The target is a DUF6950 domain-containing protein from Rhodobacterales.

Target sequence: MRLYNWEARLSSYLVRVAREGFGWGRHDCALFAAGGVEAVTGRDPAAPWRGRYATRREGMRLIRAAGHADHVAAAAALLPEVPAAMVLPGDLAVLPGVDGQPALGIVQGALVYVLRAEGPGLGLVPIGRADRILGVR

Starting nanobody, numbered sequentially along the chain: EVQLVESGGGVVQPGGSLRLSCAASGSISPLSTMAWYRQAPGKQRELVALIDFNDETDSADSVKGRFTISRVNAKDTVYLQMNSLRPEDTALYYCYMLNLTPVPSTHYWGQGTLVTVSS

In silico complex, binder last:
Amino acid sequence: MRLYNWEARLSSYLVRVAREGFGWGRHDCALFAAGGVEAVTGRDPAAPWRGRYATRREGMRLIRAAGHADHVAAAAALLPEVPAAMVLPGDLAVLPGVDGQPALGIVQGALVYVLRAEGPGLGLVPIGRADRILGVR
Amino acid sequence: EVQLVESGGGVVQPGGSLRLSCAASGSISPLSTMAWYRQAPGKQRELVALIDFNDETDSADSVKGRFTISRVNAKDTVYLQMNSLRPEDTALYYCYMLNLTPVPSTHYWGQGTLVTVSS
């Protein structure tokens, strides 16, 4: 499932988006995570939705129309949950978010990349805050 | 591949100030994160302050409002401004760098600079 050069692709992706600001439908936590999956596997799981919405409400409507309660449920339908001992860089972390909305981050190791809703692009949180790990295999 | 050199440690009176600096050289990631840790005698090394690759900062509760981490635009030097120093701030202070890319990440430690706060 992972491309032979996935480390280089993931590294390039993270550098490219590190300072990009938040924008629904262009660069949000679901699309950030999906871009990481694409970097590692060559396939963008969000390709049908990328650029197709501009607000949180529109994005949630599209996810629910596809049969998922939220973006985490959509990711979990595509990616197996894995135990913490099996985590790899590029896996997705499910984190508690604001307003009861869970967030997706990209595992780096002991830290997880997260896209800030405010401020200058990506930040880092400890992996210990993750509720679940979804394996990108 | 990365070398970290701390400076600025010394002896100060309680209530005094010091500014630590850490110069980095070598293969520094565009996504480097830098931090200061400290270790007092008989204690575990603890994070003091961190500055990430987007210049966002965080600090330990024990130093909030007193210590400020900052980074020069070239991102090869980090500072720790320490104000209102207390005897419990006495420790060996270490510069730390995490190079987040290329994957897998690498990390580096400096040799430490001693800060002593005493009357």
């Amino acid at each position: 499932m992972r491309l032979y050069n996935w480390e280089a692709r993931l590294s390039s992706y993270l550098v490219r988006v590190a300072r990009e600001g938040f924008g629904w439908g262009r660069h949000d936590c679901a699309l950030f995570a999906a871009g990481g999956v694409e970097a590692v596997t060559g396939r963008d799981p969000a390709a049908p939705w990328r650029g197709r919405y501009a607000t949180r409400r529109e994005g949630m409507r599209l996810i629910r129309a596809a049969g998922h309660a939220d973006h985490v449920a959509a990711a979990a339908a595509l990616l197996p949950e894995v135990p913490a001992a099996m985590v790899l860089p590029g896996d997705l972390a499910v984190l508690p978010g604001v307003d009861g909305q869970p967030a997706l981050g990209i595992v780096q190791g002991a830290l997880v990349y997260v896209l800030r809703a405010e401020g200058p692009g990506l930040g880092l949180v400890p992996i210990g805050r993750a509720d679940r790990i979804l394996g990108v295999r | 591949e990365v070398q970290l050199v701390e400076s600025g440690g010394g002896v100060v009176q309680p209530g005094g100030s010091l500014r630590l600096s850490c110069a980095a050289s070598g293969s520094i990631s565009p996504l480097s994160t830098m931090a200061w840790y400290r270790q007092a005698p008989g204690k575990q090394r603890e994070l003091v302050a961190l500055i990430d690759f987007n210049d966002e900062t965080d600090s330990a509760d024990s130093v909030k409002g007193r210590f400020t981490i900052s980074r020069v635009n070239a991102k090869d030097t980090v500072y720790l401004q320490m104000n209102s120093l207390r005897p419990e701030d006495t420790a060996l202070y270490y510069c730390y760098m995490l190079n987040l890319t290329p994957v897998p990440s690498t990390h580096y430690w400096g040799q430490g600079t001693l800060v002593t706060v005493s009357s």

All structures here are computed, and the effect of each substitution is inferred from those predictions rather than measured.

The first round combines Asn54Ile in the binder's CDR2 with Pro102Leu in CDR3. Asn54 hydrogen-bonds to the target backbone at Ala18, Pro120 and Leu122, while Pro102 only grazes target Ser11. The variant is a far poorer predicted binder, with no reliable docking position, so the starting design remains the parent sequence. Isoleucine cannot make the amide's hydrogen bonds, and removing proline may loosen CDR3; either could be responsible.

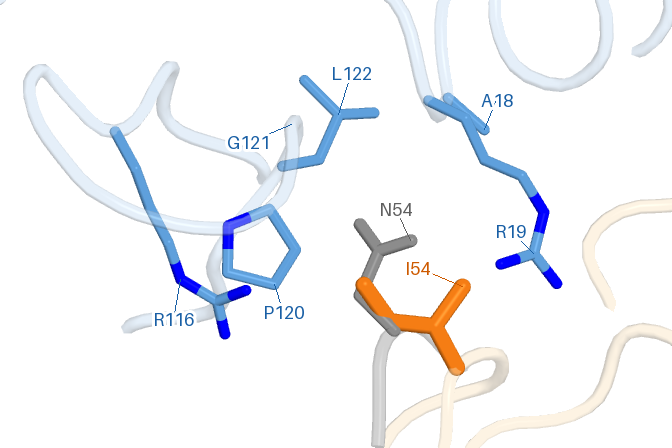
Asn54Ile near target Ala18, Arg19, Pro120 and Leu122, with the old side chain in gray, the new one in orange and target residues in blue. Here and below, any dashes link polar atoms that lie close in one sampled model; the text counts only contacts that most of the models share.

Phe53Lys replaces a CDR2 ring that rests against target Ala18, Tyr113, Leu122 and Leu124. The substitution is expected to reduce affinity greatly and is dropped. No dependable complex emerges, probably because a positive charge is ill suited to a largely hydrophobic patch next to target Arg19.

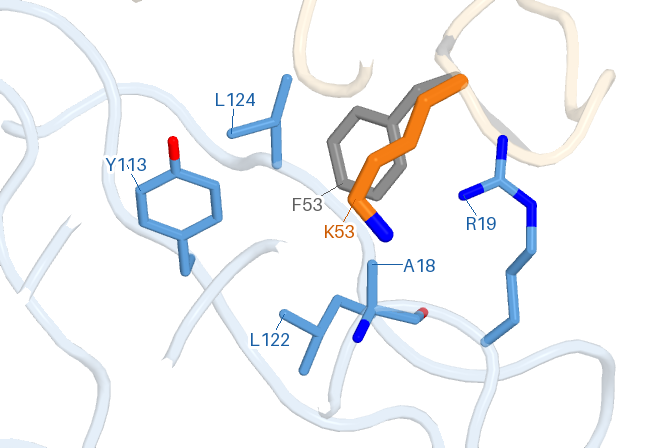
Phe53Lys, overlaid on the parent's pose, with target Ala18, Arg19, Tyr113, Leu122 and Leu124.

In CDR3, Ser105Gln lengthens a residue that hydrogen-bonds to target Gln108. This is a much better predicted binder and becomes the parent sequence. Gln105 itself has no consistent partner, but the nanobody shifts on the target. Binder Thr33 now meets target Leu124, framework Leu47 meets Pro126, and Asp58 forms a salt bridge with Arg129, while some CDR1 packing on target Leu14 and Val15 is lost. The gain seems to come from this new seating.

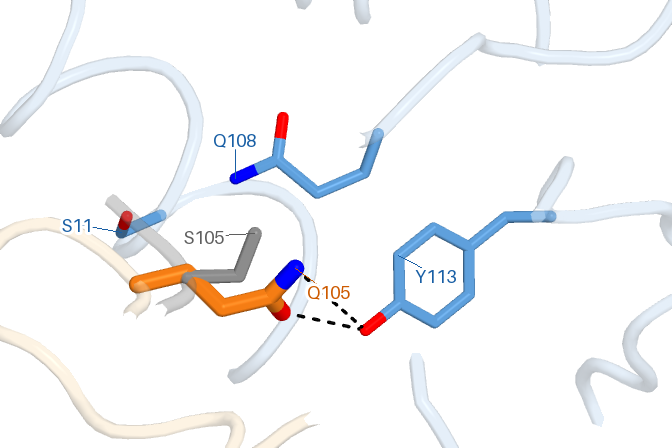
Ser105Gln, with the old binder overlaid on the new pose, near target Ser11, Gln108 and Tyr113.

The next round tries Leu50Met, at a CDR2 position that only brushes target Leu111 and Leu124. Predicted affinity is about the same, and Leu50 stays. Methionine settles against both leucines, but binder Phe53 loses contact with target Ala18, and binder Asn54 stops packing against Pro120. The gains and losses may cancel.

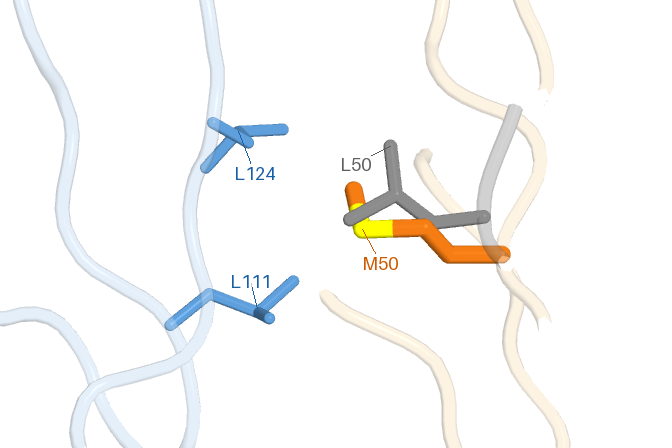
Leu50Met beside target Leu111 and Leu124.

Asp52Tyr and Phe53Leu alter neighbors in CDR2. Asp52 forms a salt bridge with target Arg116, and Phe53 lies against target Ala18, Arg19, Leu122 and Leu124. Together they are expected to reduce affinity sharply, and neither is kept. The binder's placement becomes uncertain. Tyrosine may crowd position 52, and leucine may cover too little of the ring's patch, but this round cannot separate the two effects.

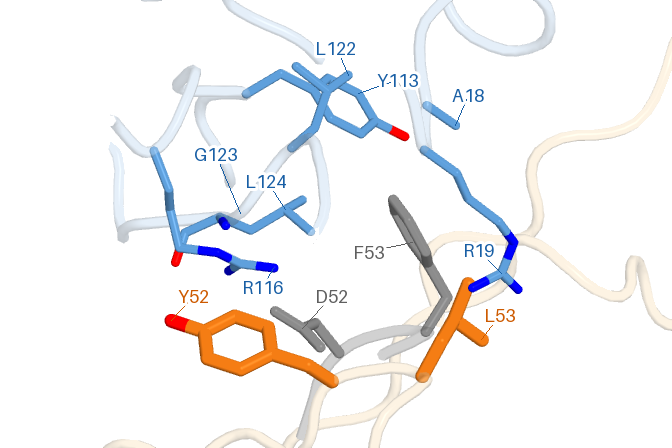
Asp52Tyr and Phe53Leu, overlaid on the parent's pose, with target Ala18, Arg116, Leu122 and Leu124.

Asp52Glu keeps the charge that pairs with target Arg116 and extends the side chain by one carbon. The result is a far poorer predicted binder, so the parent sequence stands. The salt bridge survives, but binder Asn54 loses its hold on target Arg19 and Pro120. The extra length probably displaces the CDR2 turn, suggesting that fit matters more here than charge.

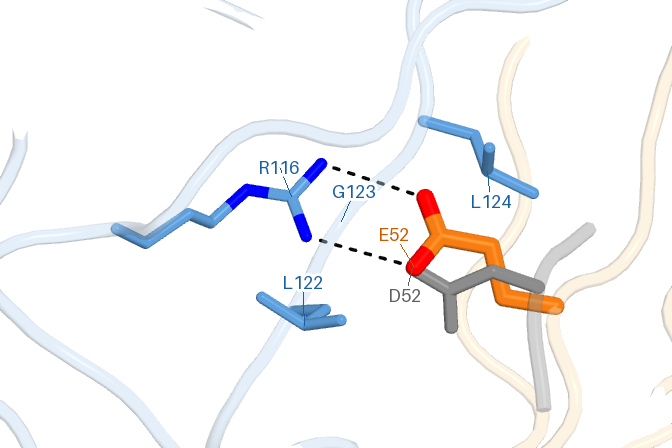
Asp52Glu near target Arg116, Leu122, Gly123 and Leu124.

Another round pairs Asp58Tyr in CDR2 with Gln105Asn in CDR3. Asp58 is salt-bridged to target Arg129, while Gln105 has no regular partner. Expected affinity hardly moves, and the pair is not carried forward. Tyr58 lies against target Pro126 and Arg129, and Asn105 also finds no lasting contact. Aromatic packing may stand in for the salt bridge, though small contact changes elsewhere blur the comparison.

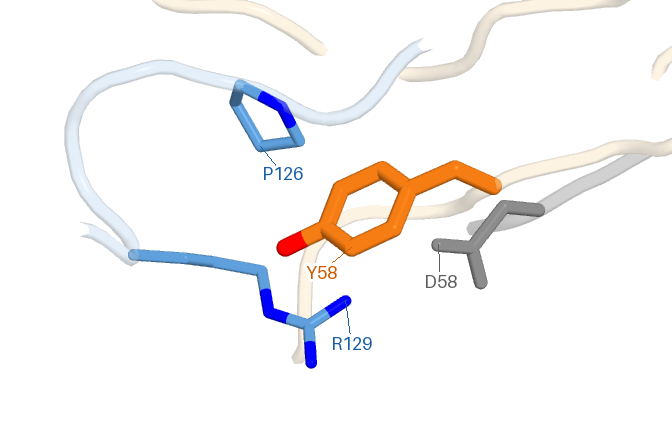
Asp58Tyr beside target Pro126 and Arg129.

Ser59Pro changes a CDR2 residue in only glancing contact with target Arg129. The variant is neither a better nor a poorer predicted binder, and serine is retained. Proline makes no persistent contact with the target, consistent with a peripheral position that contributes little.

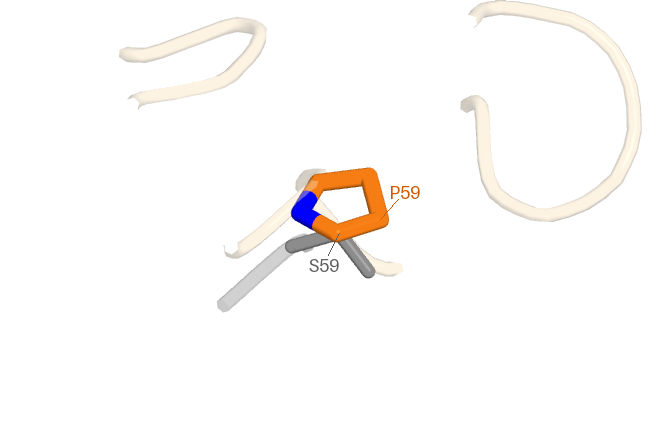
Ser59Pro, with no target residue close enough to be drawn.

Phe53Val puts a small, branched side chain in place of the ring that covers target Ala18, Arg19, Leu122 and Leu124. It is expected to reduce affinity substantially and is set aside. Val53 has no stable contact with the patch, and the salt bridge from binder Asp58 to target Arg129 also disappears. Hydrophobicity alone seems insufficient: the site probably needs the reach and broad face of the ring.

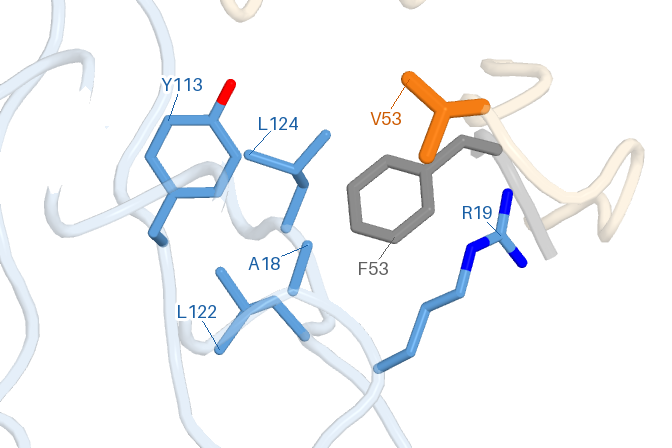
Phe53Val with target Ala18, Arg19, Tyr113, Leu122 and Leu124.

Glu56Asn in CDR2 is tested with Leu100Phe in CDR3. Glu56 lightly contacts target Arg116, and Leu100 nestles among target Leu14, Val15 and Tyr113. This combination is a much poorer predicted binder and is discarded. It yields no trustworthy binding position. Phenylalanine may be too bulky for the space between the target's helix and strand, although losing the negative charge near Arg116 could also matter.

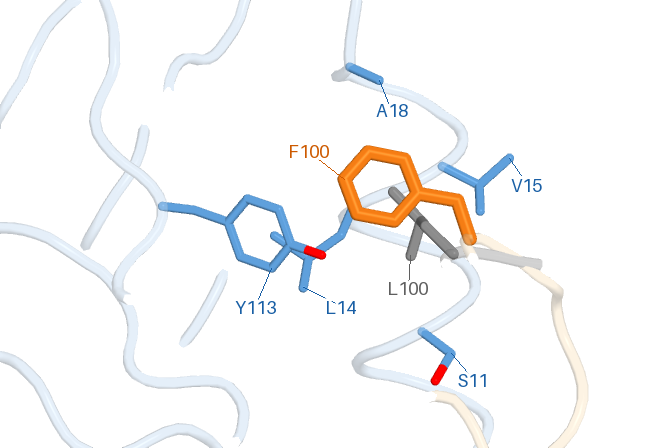
Leu100Phe among target Ser11, Leu14, Val15, Ala18 and Tyr113.

Asp52Ser and Pro104Arg come next. Binder Asp52 holds the salt bridge to target Arg116, and Pro104 in CDR3 sits against target Glu7 and Ala8. The pair is expected to enhance affinity greatly, and both substitutions enter the parent sequence. The new residues make only light contact, Ser52 with target Leu122 and Leu124, and Arg104 with target Ser11. However, binder Asn54 gains hydrogen bonds to the target backbone at Ala18 and Leu122, and binder Glu56 moves against Arg116. A smaller residue at 52 may let CDR2 settle closer, which would fit the result with glutamate, but neither substitution can be credited alone.

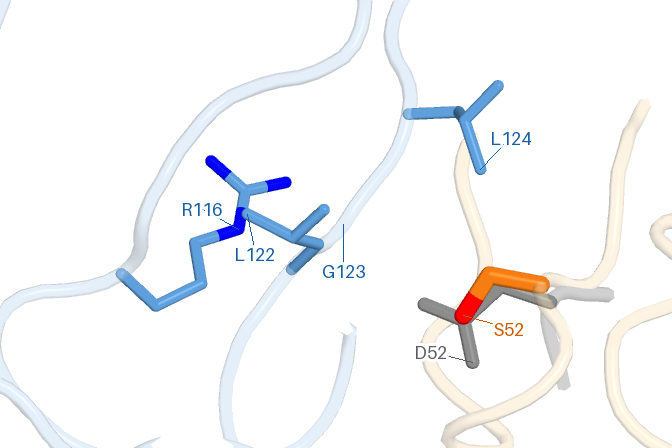
Asp52Ser near target Arg116, Leu122, Gly123 and Leu124.

Pro102Asp targets a CDR3 proline that now rests on target Val15 and shares a backbone hydrogen bond with target Ser12. Expected affinity falls steeply, so proline stays. The complex can no longer be modelled with confidence. Aspartate puts a charge against a hydrophobic side chain and removes a constraint that probably shapes the loop. Loss of that constraint may also have contributed in the first round.

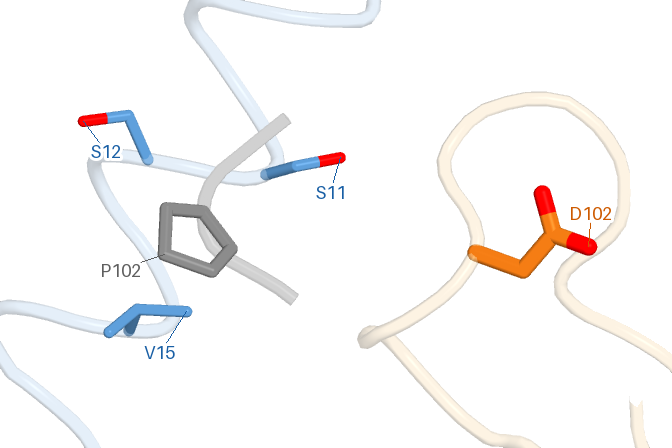
Pro102Asp, overlaid on the parent's pose, with target Ser11, Ser12 and Val15.

Leu50Phe and Glu56Asp are combined in CDR2. Leu50 contacts target Leu124, while Glu56 both lies along target Arg116 and forms a salt bridge with it. The variant is a poorer predicted binder and is not adopted. Phe50 spreads over target Leu111, Leu124 and Pro126, and Asp56 keeps the salt bridge without the packing. Meanwhile binder Phe53 loses target Leu124, Leu100 loses Tyr113, and Gln105 loses a hydrogen bond it makes to Gln108 in the current parent sequence. The larger ring may prop the surfaces apart, or the shorter acid may pull them out of alignment.

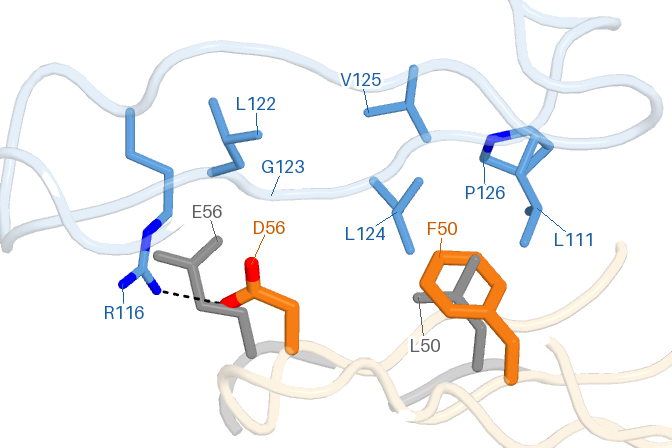
Leu50Phe and Glu56Asp with target Leu111, Arg116, Leu124 and Pro126.

Leu50Val shortens the same binder side chain that rests on target Leu124. It leaves predicted affinity essentially unchanged, and the parent sequence keeps leucine. Val50 contacts target Leu111 instead, and binder Ser52 gains a hydrogen bond to the backbone of Leu124, while binder Asn54 gives up its bonds to Ala18 and Arg19. As with methionine, contacts appear to be traded without net benefit.

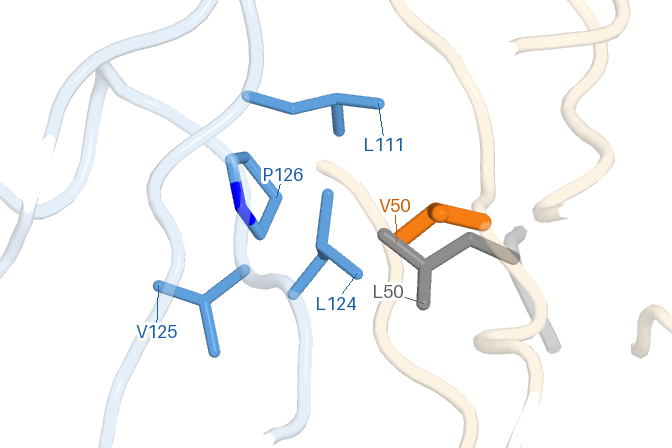
Leu50Val with target Leu111, Leu124, Val125 and Pro126.

In CDR1, Leu31Asn replaces a leucine that sits against Val15 and Ala18 on the target's helix. The substitution is expected to reduce affinity and is left out. Asn31 hydrogen-bonds to target Arg19, which apparently does not repay the lost hydrophobic packing.

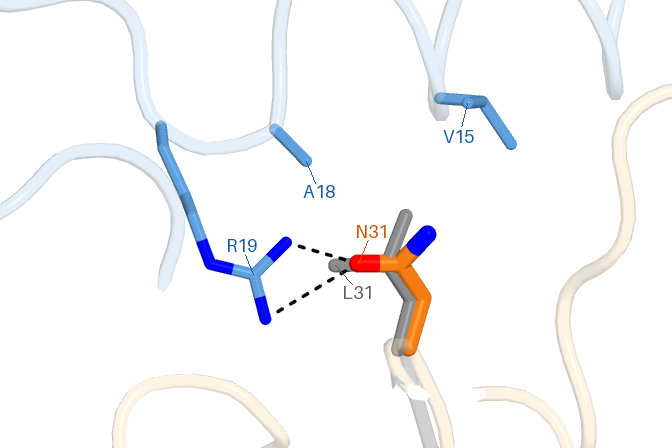
Leu31Asn beside target Val15, Ala18 and Arg19.

Leu31Glu places an acid at that position, again in exchange for the contact with target Val15 and Ala18. It gives a far poorer predicted binder, and leucine remains. Glu31 forms a salt bridge with target Arg19, but binder Asn54 loses its hydrogen bonds to Ala18 and Arg19, and binder Phe53 loses Leu124. Besides giving up the packing, glutamate may compete for Arg19 and unsettle CDR2, which could explain why it costs more than asparagine.

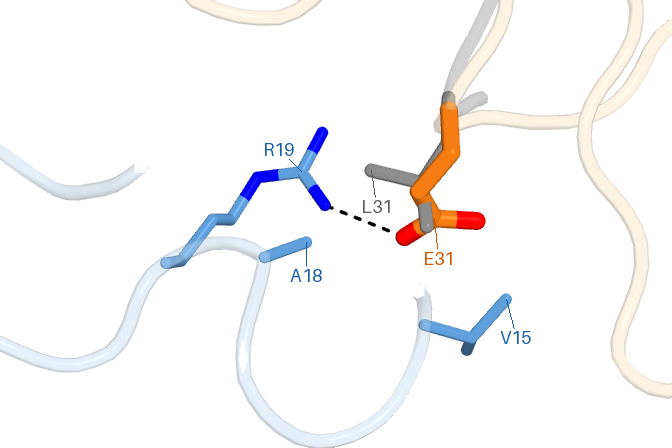
Leu31Glu beside target Val15, Ala18 and Arg19.

The best design overall carries Asp52Ser, Pro104Arg and Ser105Gln. It is a far better predicted binder than the starting nanobody, and its interface is modelled with confidence.

Final sequence: EVQLVESGGGVVQPGGSLRLSCAASGSISPLSTMAWYRQAPGKQRELVALISFNDETDSADSVKGRFTISRVNAKDTVYLQMNSLRPEDTALYYCYMLNLTPVRQTHYWGQGTLVTVSS

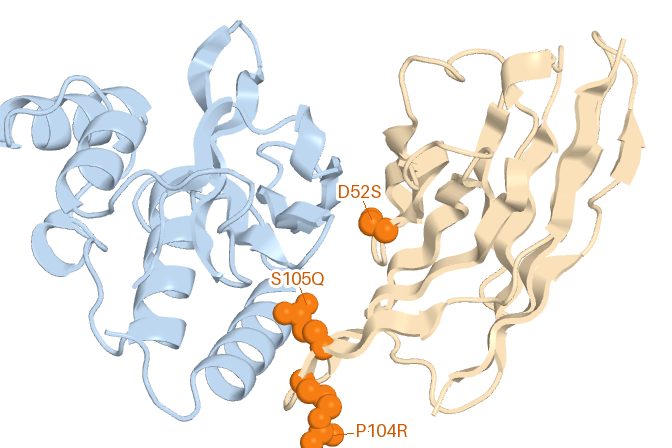
The whole final complex, with the target in pale blue, the binder in pale orange and the side chains that differ from the start as orange spheres.

The predictions favor a binder that covers the hydrophobic surface formed by the target's helix at Leu14, Val15 and Ala18 and its strands at Tyr113, Leu122 and Leu124. On the binder, that means an aromatic ring at 53, leucine at 31 and proline at 102. Leu100 and the hydrogen-bonding amide of Asn54 also look worth keeping, although each was changed only alongside another residue.

Around this core, the models favor glutamine at binder position 105, which in the final design hydrogen-bonds to target Gln108 and Tyr113, and a small residue at 52, where serine was tested only together with Arg104. Binder Glu56 and Asp58 pair with target Arg116 and Arg129, though the charge at 58 may be replaceable. Position 50 accepts several aliphatic side chains, and 59 tolerates proline.

The changes to avoid, by these predictions, are a charge at binder position 53 or 102, a small side chain at 53, a longer one at 52, and a polar residue at 31. A salt bridge to one of the target's arginines is not expected to help if it comes at the cost of hydrophobic packing or the hydrogen bonds of Asn54.